The binder, an antibody Fv, covered a face of β-strands and adjoining loops on a fibronectin type-III domain-containing protein from Flavobacteriaceae. This surface mixed exposed strand backbone with charged, polar and hydrophobic side chains.

Target: MKRWILCLSLLCFSCDDITEVEDISEETLVVLAPVNDAVVITNNLTFTWEGVEAAETYHLQIATPNFASAVQIVKDTTLNTTSFATTLNNNSYQWRVRAEKSGYHTTYTTQNFRVEE

Starting binder: VH: DVQLQESGPSLVKPSQTLSLTCSVTGDSVGRDRWSWIRKFPGNRLEYMGYVNDEGLTFYNPSLKSRISITRDTSKNQYYLDLNSVTTEDTATYYCANLIRGYWGQGTLVTVSA VL: DIVLTQSPATLSVTPGNSVSLSCRASQSDGGDVHWYQQKSHESPRLLIKYNSELNSGIPSRFRGRGRGTRFRLSINSVETEDFGMYFCQQDGNALYTFGGGTKLEIK

This is the structural model for those sequences.
């Protein structure tokens, strides 16, 4: 719990300021497509998700084969919309997206998918 | 008020490791993505890589055998190590948070025998 | 890699006139283009994000537009403080790339 460090540095001003910041970390982002384990038969893909009410931006990443191996992140973009269209080669992928506001964010919502054109 | 400051040697000999520190105030390196970018003579900018809030790194493929980006959240710093430098690595090095528009002042590193 | 080609390389303008700077991507990648200004001996300054969104604190005489592979930065009624280098940057692939820059200088 790091909250106390701020209070120590500025007595109580930082604690009050922190409590005024909108914290979306408990919100859940719902993805729409591609769904987990989807097999997409075209190289042109659109990734879509439901907006989070208080969000300012969304951070989307696509990795091959997945983020745990972290060998190759192929897409890594911040968006002010709730969809992302791009072209991907045939491969196995994992994609994830989170909502962001003022340094706070939801957890990533993560899906596996495969492209087989 | 977020500030980033690069520090490290201004002169490095060929084949050595270039090591730089970015000190961050007003925000936490434990959040978001923190990048290194360099500008070569002639104004060419090159993205080098980042470390993010999960400790995940991304490296420019042209550098990936030589580059390491790490962080120390207790010191609120993150680091660049670039191994086996040559004179072609002479550049001004910047630490940055690109999405939020925060850049350090830049530090010129010259690689010369 | 996505190559960004900026043109012209140098643009001479009299203060008070308007200019438009071009950035062309070698391919469309679904991402956005962001624009930076860099004056001599200064760090890059973010002007425009997501093709057209003005960054906080940036004067409204700066405008971004474009999508796909063709992007432009306009400056209406150039002021003396606007002279310097301008760079575009793309984020559609994980490897971000920058354009070669346009130098805006006094005519």
């Amino acid at each position: 719990m790091k909250r106390w460090i701020l209070c120590l540095s500025l007595l109580c001003f930082s604690c009050d300021d922190i409590t005024e910041v909108e914290d979306i970390s408990e919100e859940t982002l719902v993805v729409l497509a591609p769904v987990n384990d989807a097999v997409v038969i075209t190289n042109n893909l659109t990734f879509t998700w439901e907006g989070v009410e208080a969000a300012e931006t969304y951070h989307l990443q696509i990795a091959t084969p997945n983020f745990a191996s972290a060998v190759q992140i192929v897409k890594d973009t911040t968006l002010n919309t709730t969809s992302f269209a791009t072209t991907l080669n045939n491969n196995s992928y994992q994609w994830r997206v989170r909502a962001e506001k003022s340094g706070y964010h939801t957890t990533y919502t993560t899906q596996n998918f495969r492209v087989e054109e | 008020d977020v500030q980033l400051q690069e520090s490290g040697p201004s002169l490095v000999k060929p084949s050595q490791t270039l090591s730089l520190t970015c000190s961050v105030t007003g925000d936490s390196v434990g959040r978001d993505r923190w990048s290194w970018i360099r500008k070569f003579p002639g104004n060419r900018l090159e993205y080098m890589g980042y470390v993010n809030d999960e400790g995940l790194t991304f490296y420019n493929p042209s550098l990936k055998s030589r580059i390491s980006i790490t962080r120390d959240t207790s010191k609120n710093q993150y680091y660049l190590d670039l191994n086996s430098v040559t004179t072609e690595d002479t550049a001004t090095y910047y630490c940055a948070n690109l999405i939020r528009g925060y850049w350090g002042q830049g530090t010129l590193v010259t690689v010369s025998a | 890699d996505i190559v960004l080609t900026q043109s012209p390389a140098t643009l001479s303008v009299t203060p008070g006139n308007s200019v438009s700077l071009s950035c062309r991507a070698s391919q469309s990648d679904g991402g956005d283009v962001h624009w930076y200004q860099q004056k001599s001996h200064e760090s890059p300054r973010l002007l425009i994000k997501y093709n057209s969104e003005l960054n906080s604190g940036i004067p409204s005489r700066f405008r971004g537009r474009g999508r796909g592979t063709r992007f432009r930065l306009s400056i209406n009624s150039v002021e003396t403080e606007d002279f310097g280098m301008y760079f575009c940057q793309q984020d559609g692939n994980a490897l971000y790339t920058f354009g070669g820059g346009t130098k805006l200088e006094i005519k």

All structures and binding effects here were predicted, and none was measured. Numbering is sequential along each chain. Binder residues are marked VH or VL, and unmarked residues belong to the target. Each candidate was built on and compared with the reference, the best design so far, initially the starting binder.

## Candidate 1

VH D53R replaced a salt-bridge partner of R98, and VL Y96T removed a hydrogen bond to the D76 backbone. The prediction was that the pair would render the binder far less potent than the reference. No reliable pose emerged. Arginine may have repelled R98, while threonine was probably too short to reach D76.

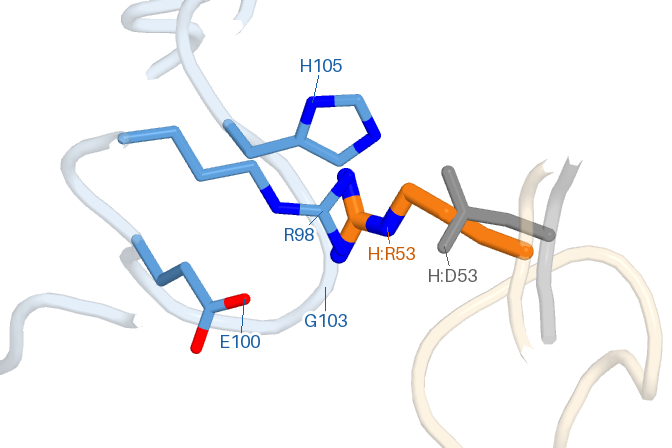
VH D53R overlaid on the reference pose near R98, E100 and H105, with the old side chain gray, the new one orange and target residues blue. Throughout, dashed lines are the polar contacts of just the one model drawn; the text follows the consensus of the predictions, so the two can differ.

## Candidate 2

VH R33S changed an arginine that hydrogen-bonded to H59 and T78 and paired with D76. VL D29V changed a residue whose backbone bonded to T86. The computed verdict was a large loss. The binder could not be placed with confidence, perhaps because serine lacked the reach to replace arginine's contacts.

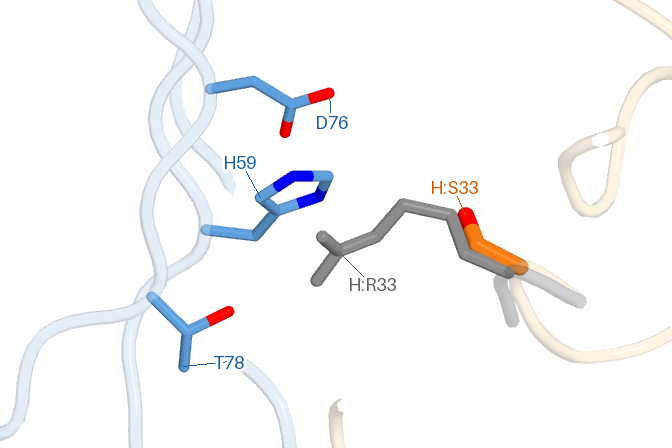
VH R33S on the reference pose, with H59, D76 and T78.

## Candidate 3

VH D53T and VL Y96D altered the partners of R98 and the D76 backbone again. In the computational screen, they were predicted to weaken binding greatly. The pose was uncertain. Threonine could not supply a salt bridge, and the new aspartate may have repelled D76.

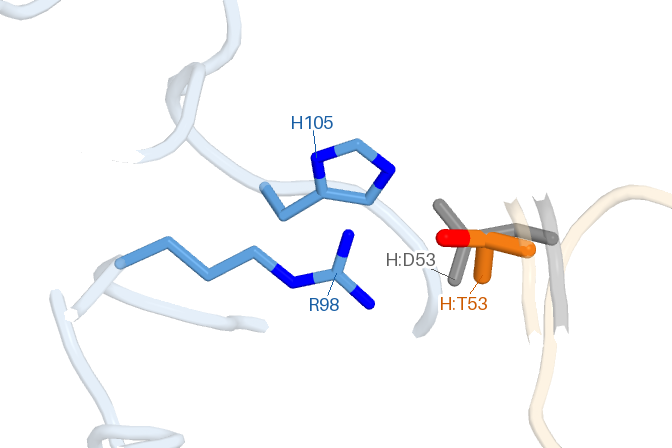
VH D53T on the reference pose, with R98 and H105.

## Candidate 4

VH R33Q changed the arginine touching H59, D76 and T78, while VH D53Y changed the partner of R98. The model expected binding to fall sharply. No dependable complex was found, plausibly because both salt bridges were forfeited together.

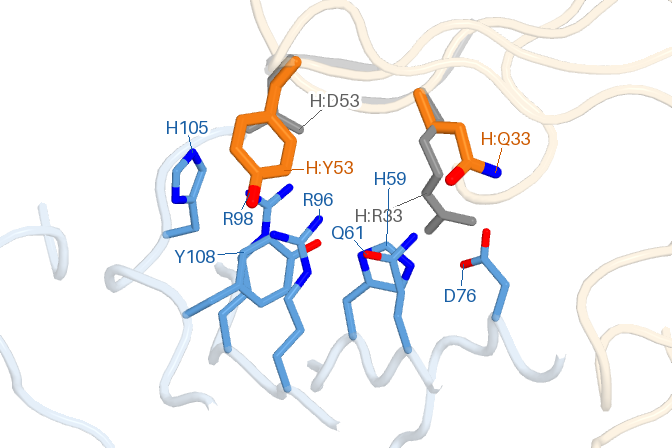
VH D53Y and VH R33Q on the reference pose, with H59, D76 and R98.

## Candidate 5

VH R33Y exchanged the same arginine for an aromatic residue, and VL G30D replaced a glycine that only grazed F84 and A85. The pair improved predicted binding and became the reference.

The tyrosine kept the packing on H59 and hydrogen-bonded to Q61 and Y108. VL D30 lay against F84 and A85 and bonded to the A85 backbone. These contacts apparently outweighed the lost D76 salt bridge, although neither substitution could be credited alone.

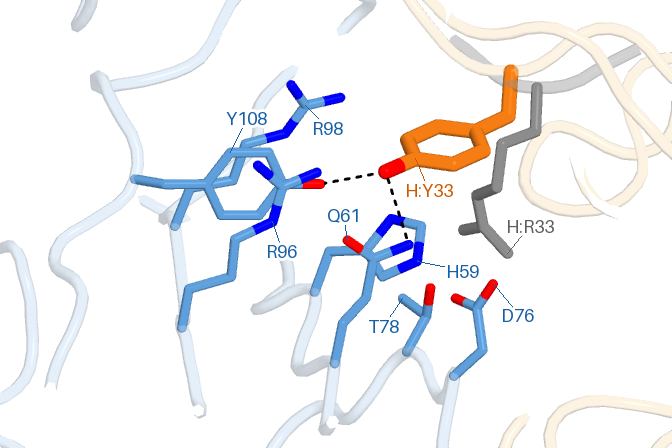
VH R33Y with H59, Q61, D76 and Y108.

## Candidate 6

VL G92D changed a glycine whose backbone bonded to K75. VL A94I enlarged an alanine that rested on I73, V74 and K75 and shared a backbone hydrogen bond with V74. The binder was predicted to be less potent than the reference.

The aspartate made only glancing contact, the isoleucine retained just the V74 packing, and VL N93 lost its bond to K75. The added bulk may have displaced this loop from the strand.

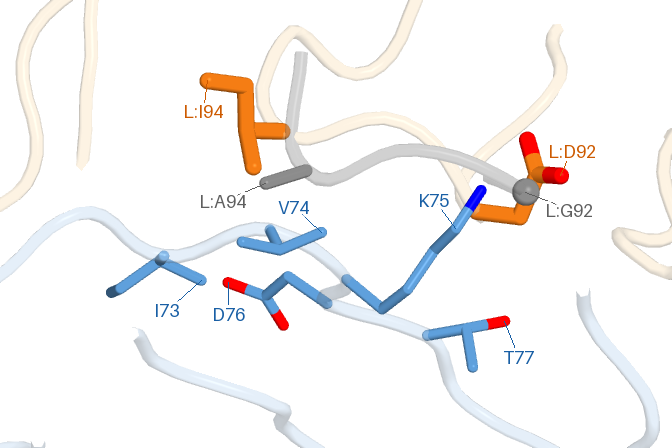
VL A94I and VL G92D along the strand from I73 to T77.

## Candidate 7

VH Y33R replaced the tyrosine touching H59, Q61 and Y108, and VL G92D again replaced the glycine bonded to K75. The modelled verdict was a heavy loss.

The arginine bonded to H59 and T78 and paired with E100, but sat near the like-charged R98. VL D92 found no lasting partner, and VL D29 lost a salt bridge to K75. A poorly seated VL may have been responsible.

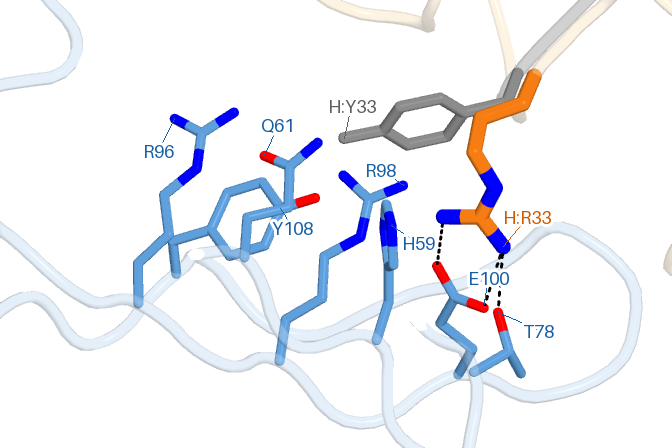
VH Y33R with H59, T78, R98 and E100.

## Candidate 8

VH Y50N shortened a tyrosine that hydrogen-bonded to Q61 and D76, and VL N93Q lengthened an asparagine bonded to K75. The screen predicted much weaker binding. No trustworthy pose resulted. Both replacements remained polar, but their altered reach probably did not suit those partners.

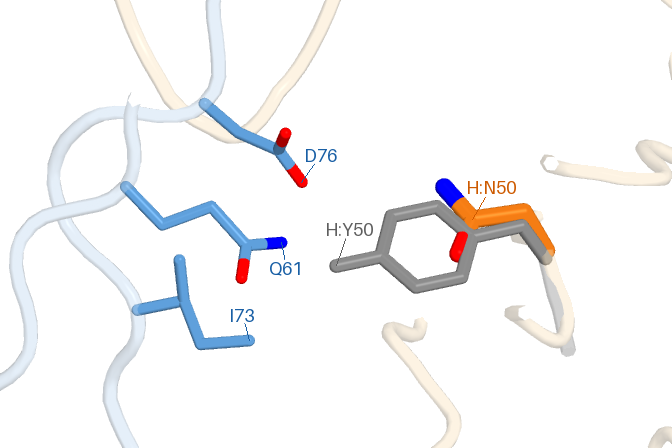
VH Y50N on the reference pose, with Q61, I73 and D76.

## Candidate 9

VL D30Q changed the aspartate that lay on F84 and bonded to A85. VL D32E extended a residue that only brushed T78 and L79. Binding was expected to fall.

The glutamine merely rested on A85, without the hydrogen bonds. The glutamate reached L79, but VL Y50 lost its own contact there, suggesting that the extra length displaced a neighbour.

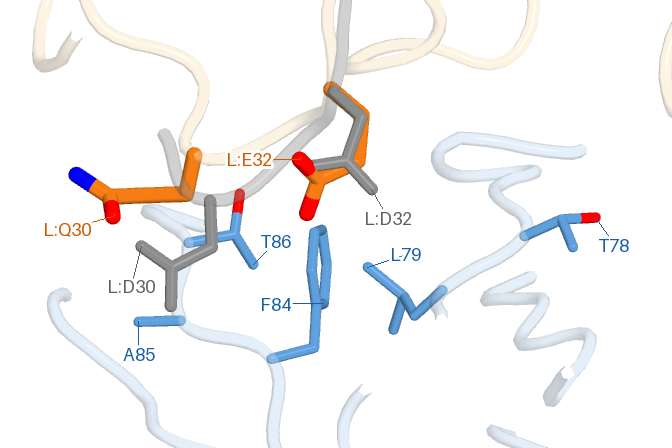
VL D30Q and VL D32E with T78, L79, F84 and A85.

## Candidate 10

VL D30K reversed the charge beside F84 and A85, and VL Y96F removed the hydroxyl from the tyrosine bonded to the D76 backbone. Together they severely weakened predicted binding. The binder's position was unresolved. Phenylalanine could not donate that bond, and lysine may have fitted poorly where a short acid had sat.

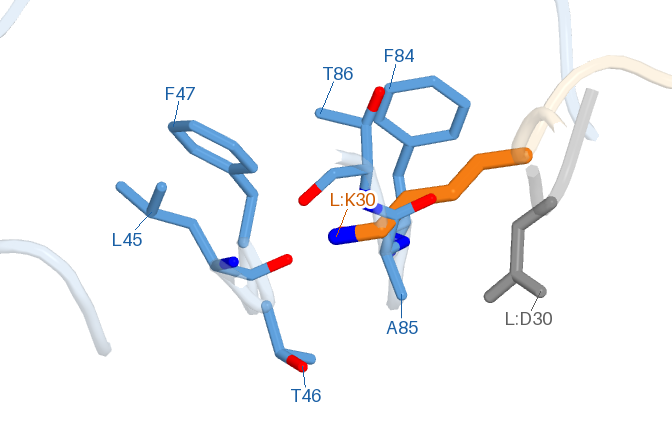
VL D30K on the reference pose, with F84, A85 and T86.

## Candidate 11

VH R31G removed a side chain that skimmed G103, and VH Y33P replaced the partner of H59, Q61 and Y108. The model suggested a far less potent binder.

Proline still touched H59 but made neither hydrogen bond, and glycine only grazed R98. Glycine and proline may also have reshaped the loop.

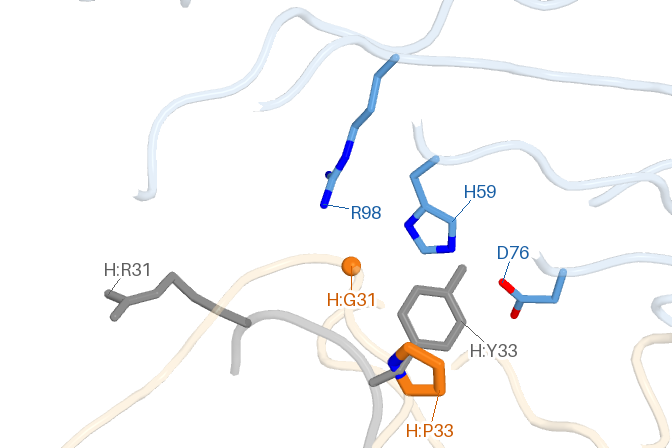
VH Y33P and VH R31G with H59, D76 and R98, the reference overlaid on the new pose.

## Candidate 12

VH Y50Q changed the partner of Q61 and D76, and VH L56F changed a leucine resting on I73. VL D91N altered a residue bonded to T77, and VL A94P altered the backbone partner of V74. The computed verdict was a large loss.

No convincing pose was obtained. Proline lacks a backbone NH and may have disrupted pairing with the strand, but any of the substitutions could have contributed.

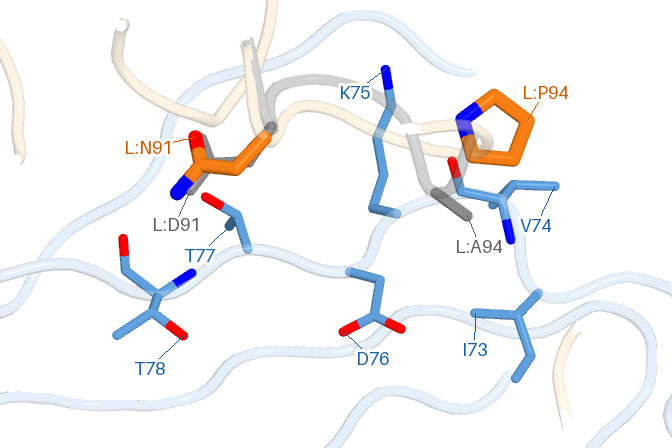
VL D91N and VL A94P on the reference pose, beside I73 through T78.

## Candidate 13

VH Y33R replaced the tyrosine touching H59, Q61 and Y108. VL G92D and VL A94I changed the residues bonded to K75 and V74, and VL L95Q changed one with no persistent target contact. The set was predicted to strengthen binding and became the reference.

VH R33 again paired with E100. This time VL D92 formed a salt bridge with K75 and a backbone hydrogen bond with D76, while VL D91 gained a bond to the T78 backbone. VL I94 made little contact, and VL Q95 made no steady one.

All but VL L95Q had appeared in the less favorable candidates 6 and 7. The glutamine may have helped the loop settle differently, but it was never tested alone.

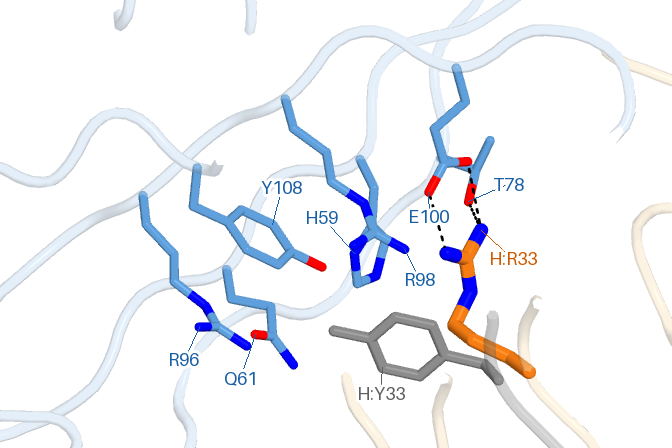
VH Y33R with H59, T78, R98 and E100.

## Candidate 14

VH F58L replaced a ring lying on Q61 and I73, and VH I99T replaced an isoleucine against T78. The model expected binding to fall.

Leucine touched I73 and D76 but left Q61, while threonine stayed on T78. VL D91 lost hydrogen bonds to T77 and T78, so the smaller side chains may have let the interface shift.

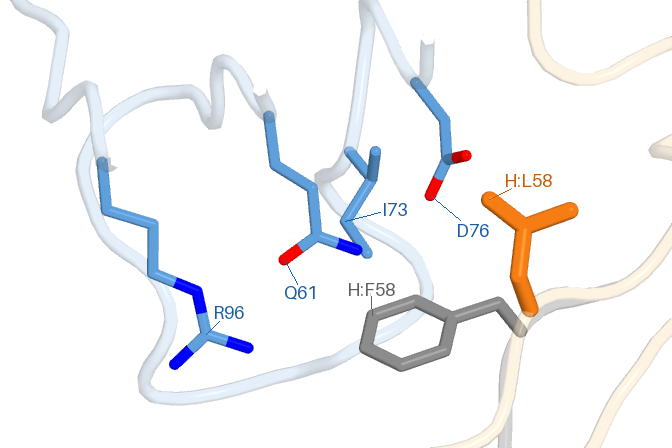
VH F58L with Q61, I73 and D76.

## Candidate 15

VH T57A changed a residue without steady target contact. VL Y50F removed the hydroxyl from a ring packed on the target's T57, L79 and N80. The pair improved predicted binding and was carried forward.

Phenylalanine kept those contacts and added T78, suggesting that this patch needed only the ring. The alanine stayed off the target, and VH R31 gained a bond to the G103 backbone. The two substitutions' contributions remained unseparated.

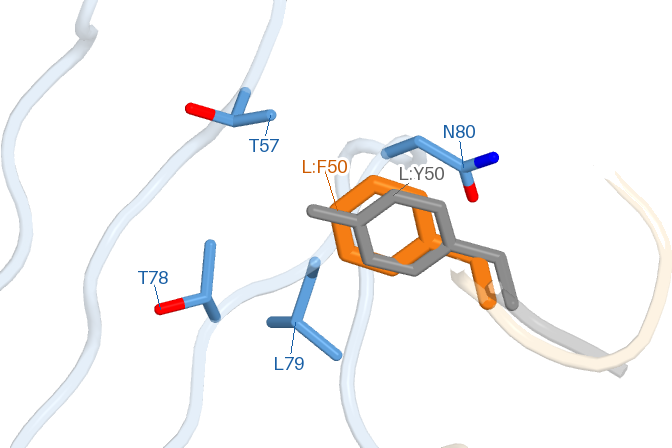
VL Y50F with the target's T57, T78, L79 and N80.

## What the target favored

Candidate 15 was the best design overall, predicted to bind far better than the start. It carried VH T57A and VL G30D, Y50F, G92D, A94I and L95Q, with VH R33 restored.

Final binder: VH: DVQLQESGPSLVKPSQTLSLTCSVTGDSVGRDRWSWIRKFPGNRLEYMGYVNDEGLAFYNPSLKSRISITRDTSKNQYYLDLNSVTTEDTATYYCANLIRGYWGQGTLVTVSA VL: DIVLTQSPATLSVTPGNSVSLSCRASQSDDGDVHWYQQKSHESPRLLIKFNSELNSGIPSRFRGRGRGTRFRLSINSVETEDFGMYFCQQDDNIQYTFGGGTKLEIK

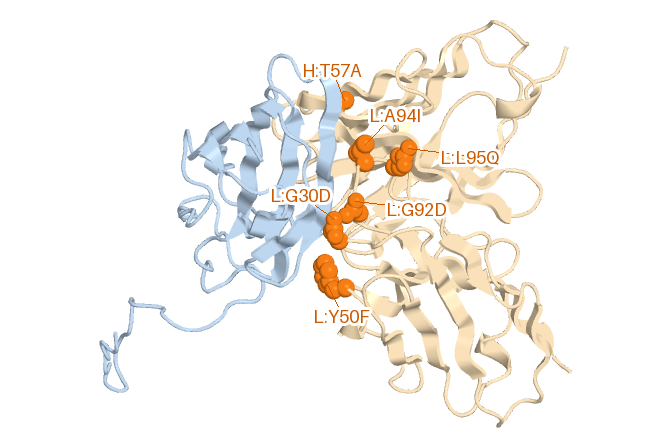
The final complex, with the target pale blue, the binder pale orange and side chains that differ from the start as orange spheres.

The predictions favored close pairing with the strand from K75 to T78, through the backbone of VL D91, D92 and N93. Tyrosines at VH 50 and VL 96 supplied hydrogen bonds to D76. Acids met the target's positive charges: VH D53 at R98, VH E54 at R96, and VL D30 and D92 at K75, although VL D92 paired up only in the context of candidate 13's other substitutions.

VH 33 suited a large side chain that could lie on H59 and hydrogen-bond beyond it, either arginine or tyrosine depending on context. Nonpolar packing came from VH F58 on Q61 and I73, VH I99 on T78, and VL F50 on the patch around L79.

The predictions disfavored designs that removed the acid at VH 53, replaced either D76-bonding tyrosine, lengthened VL D30 or put proline into a contact loop. Because substitutions always came in groups, these preferences were better supported for combinations than for any single residue.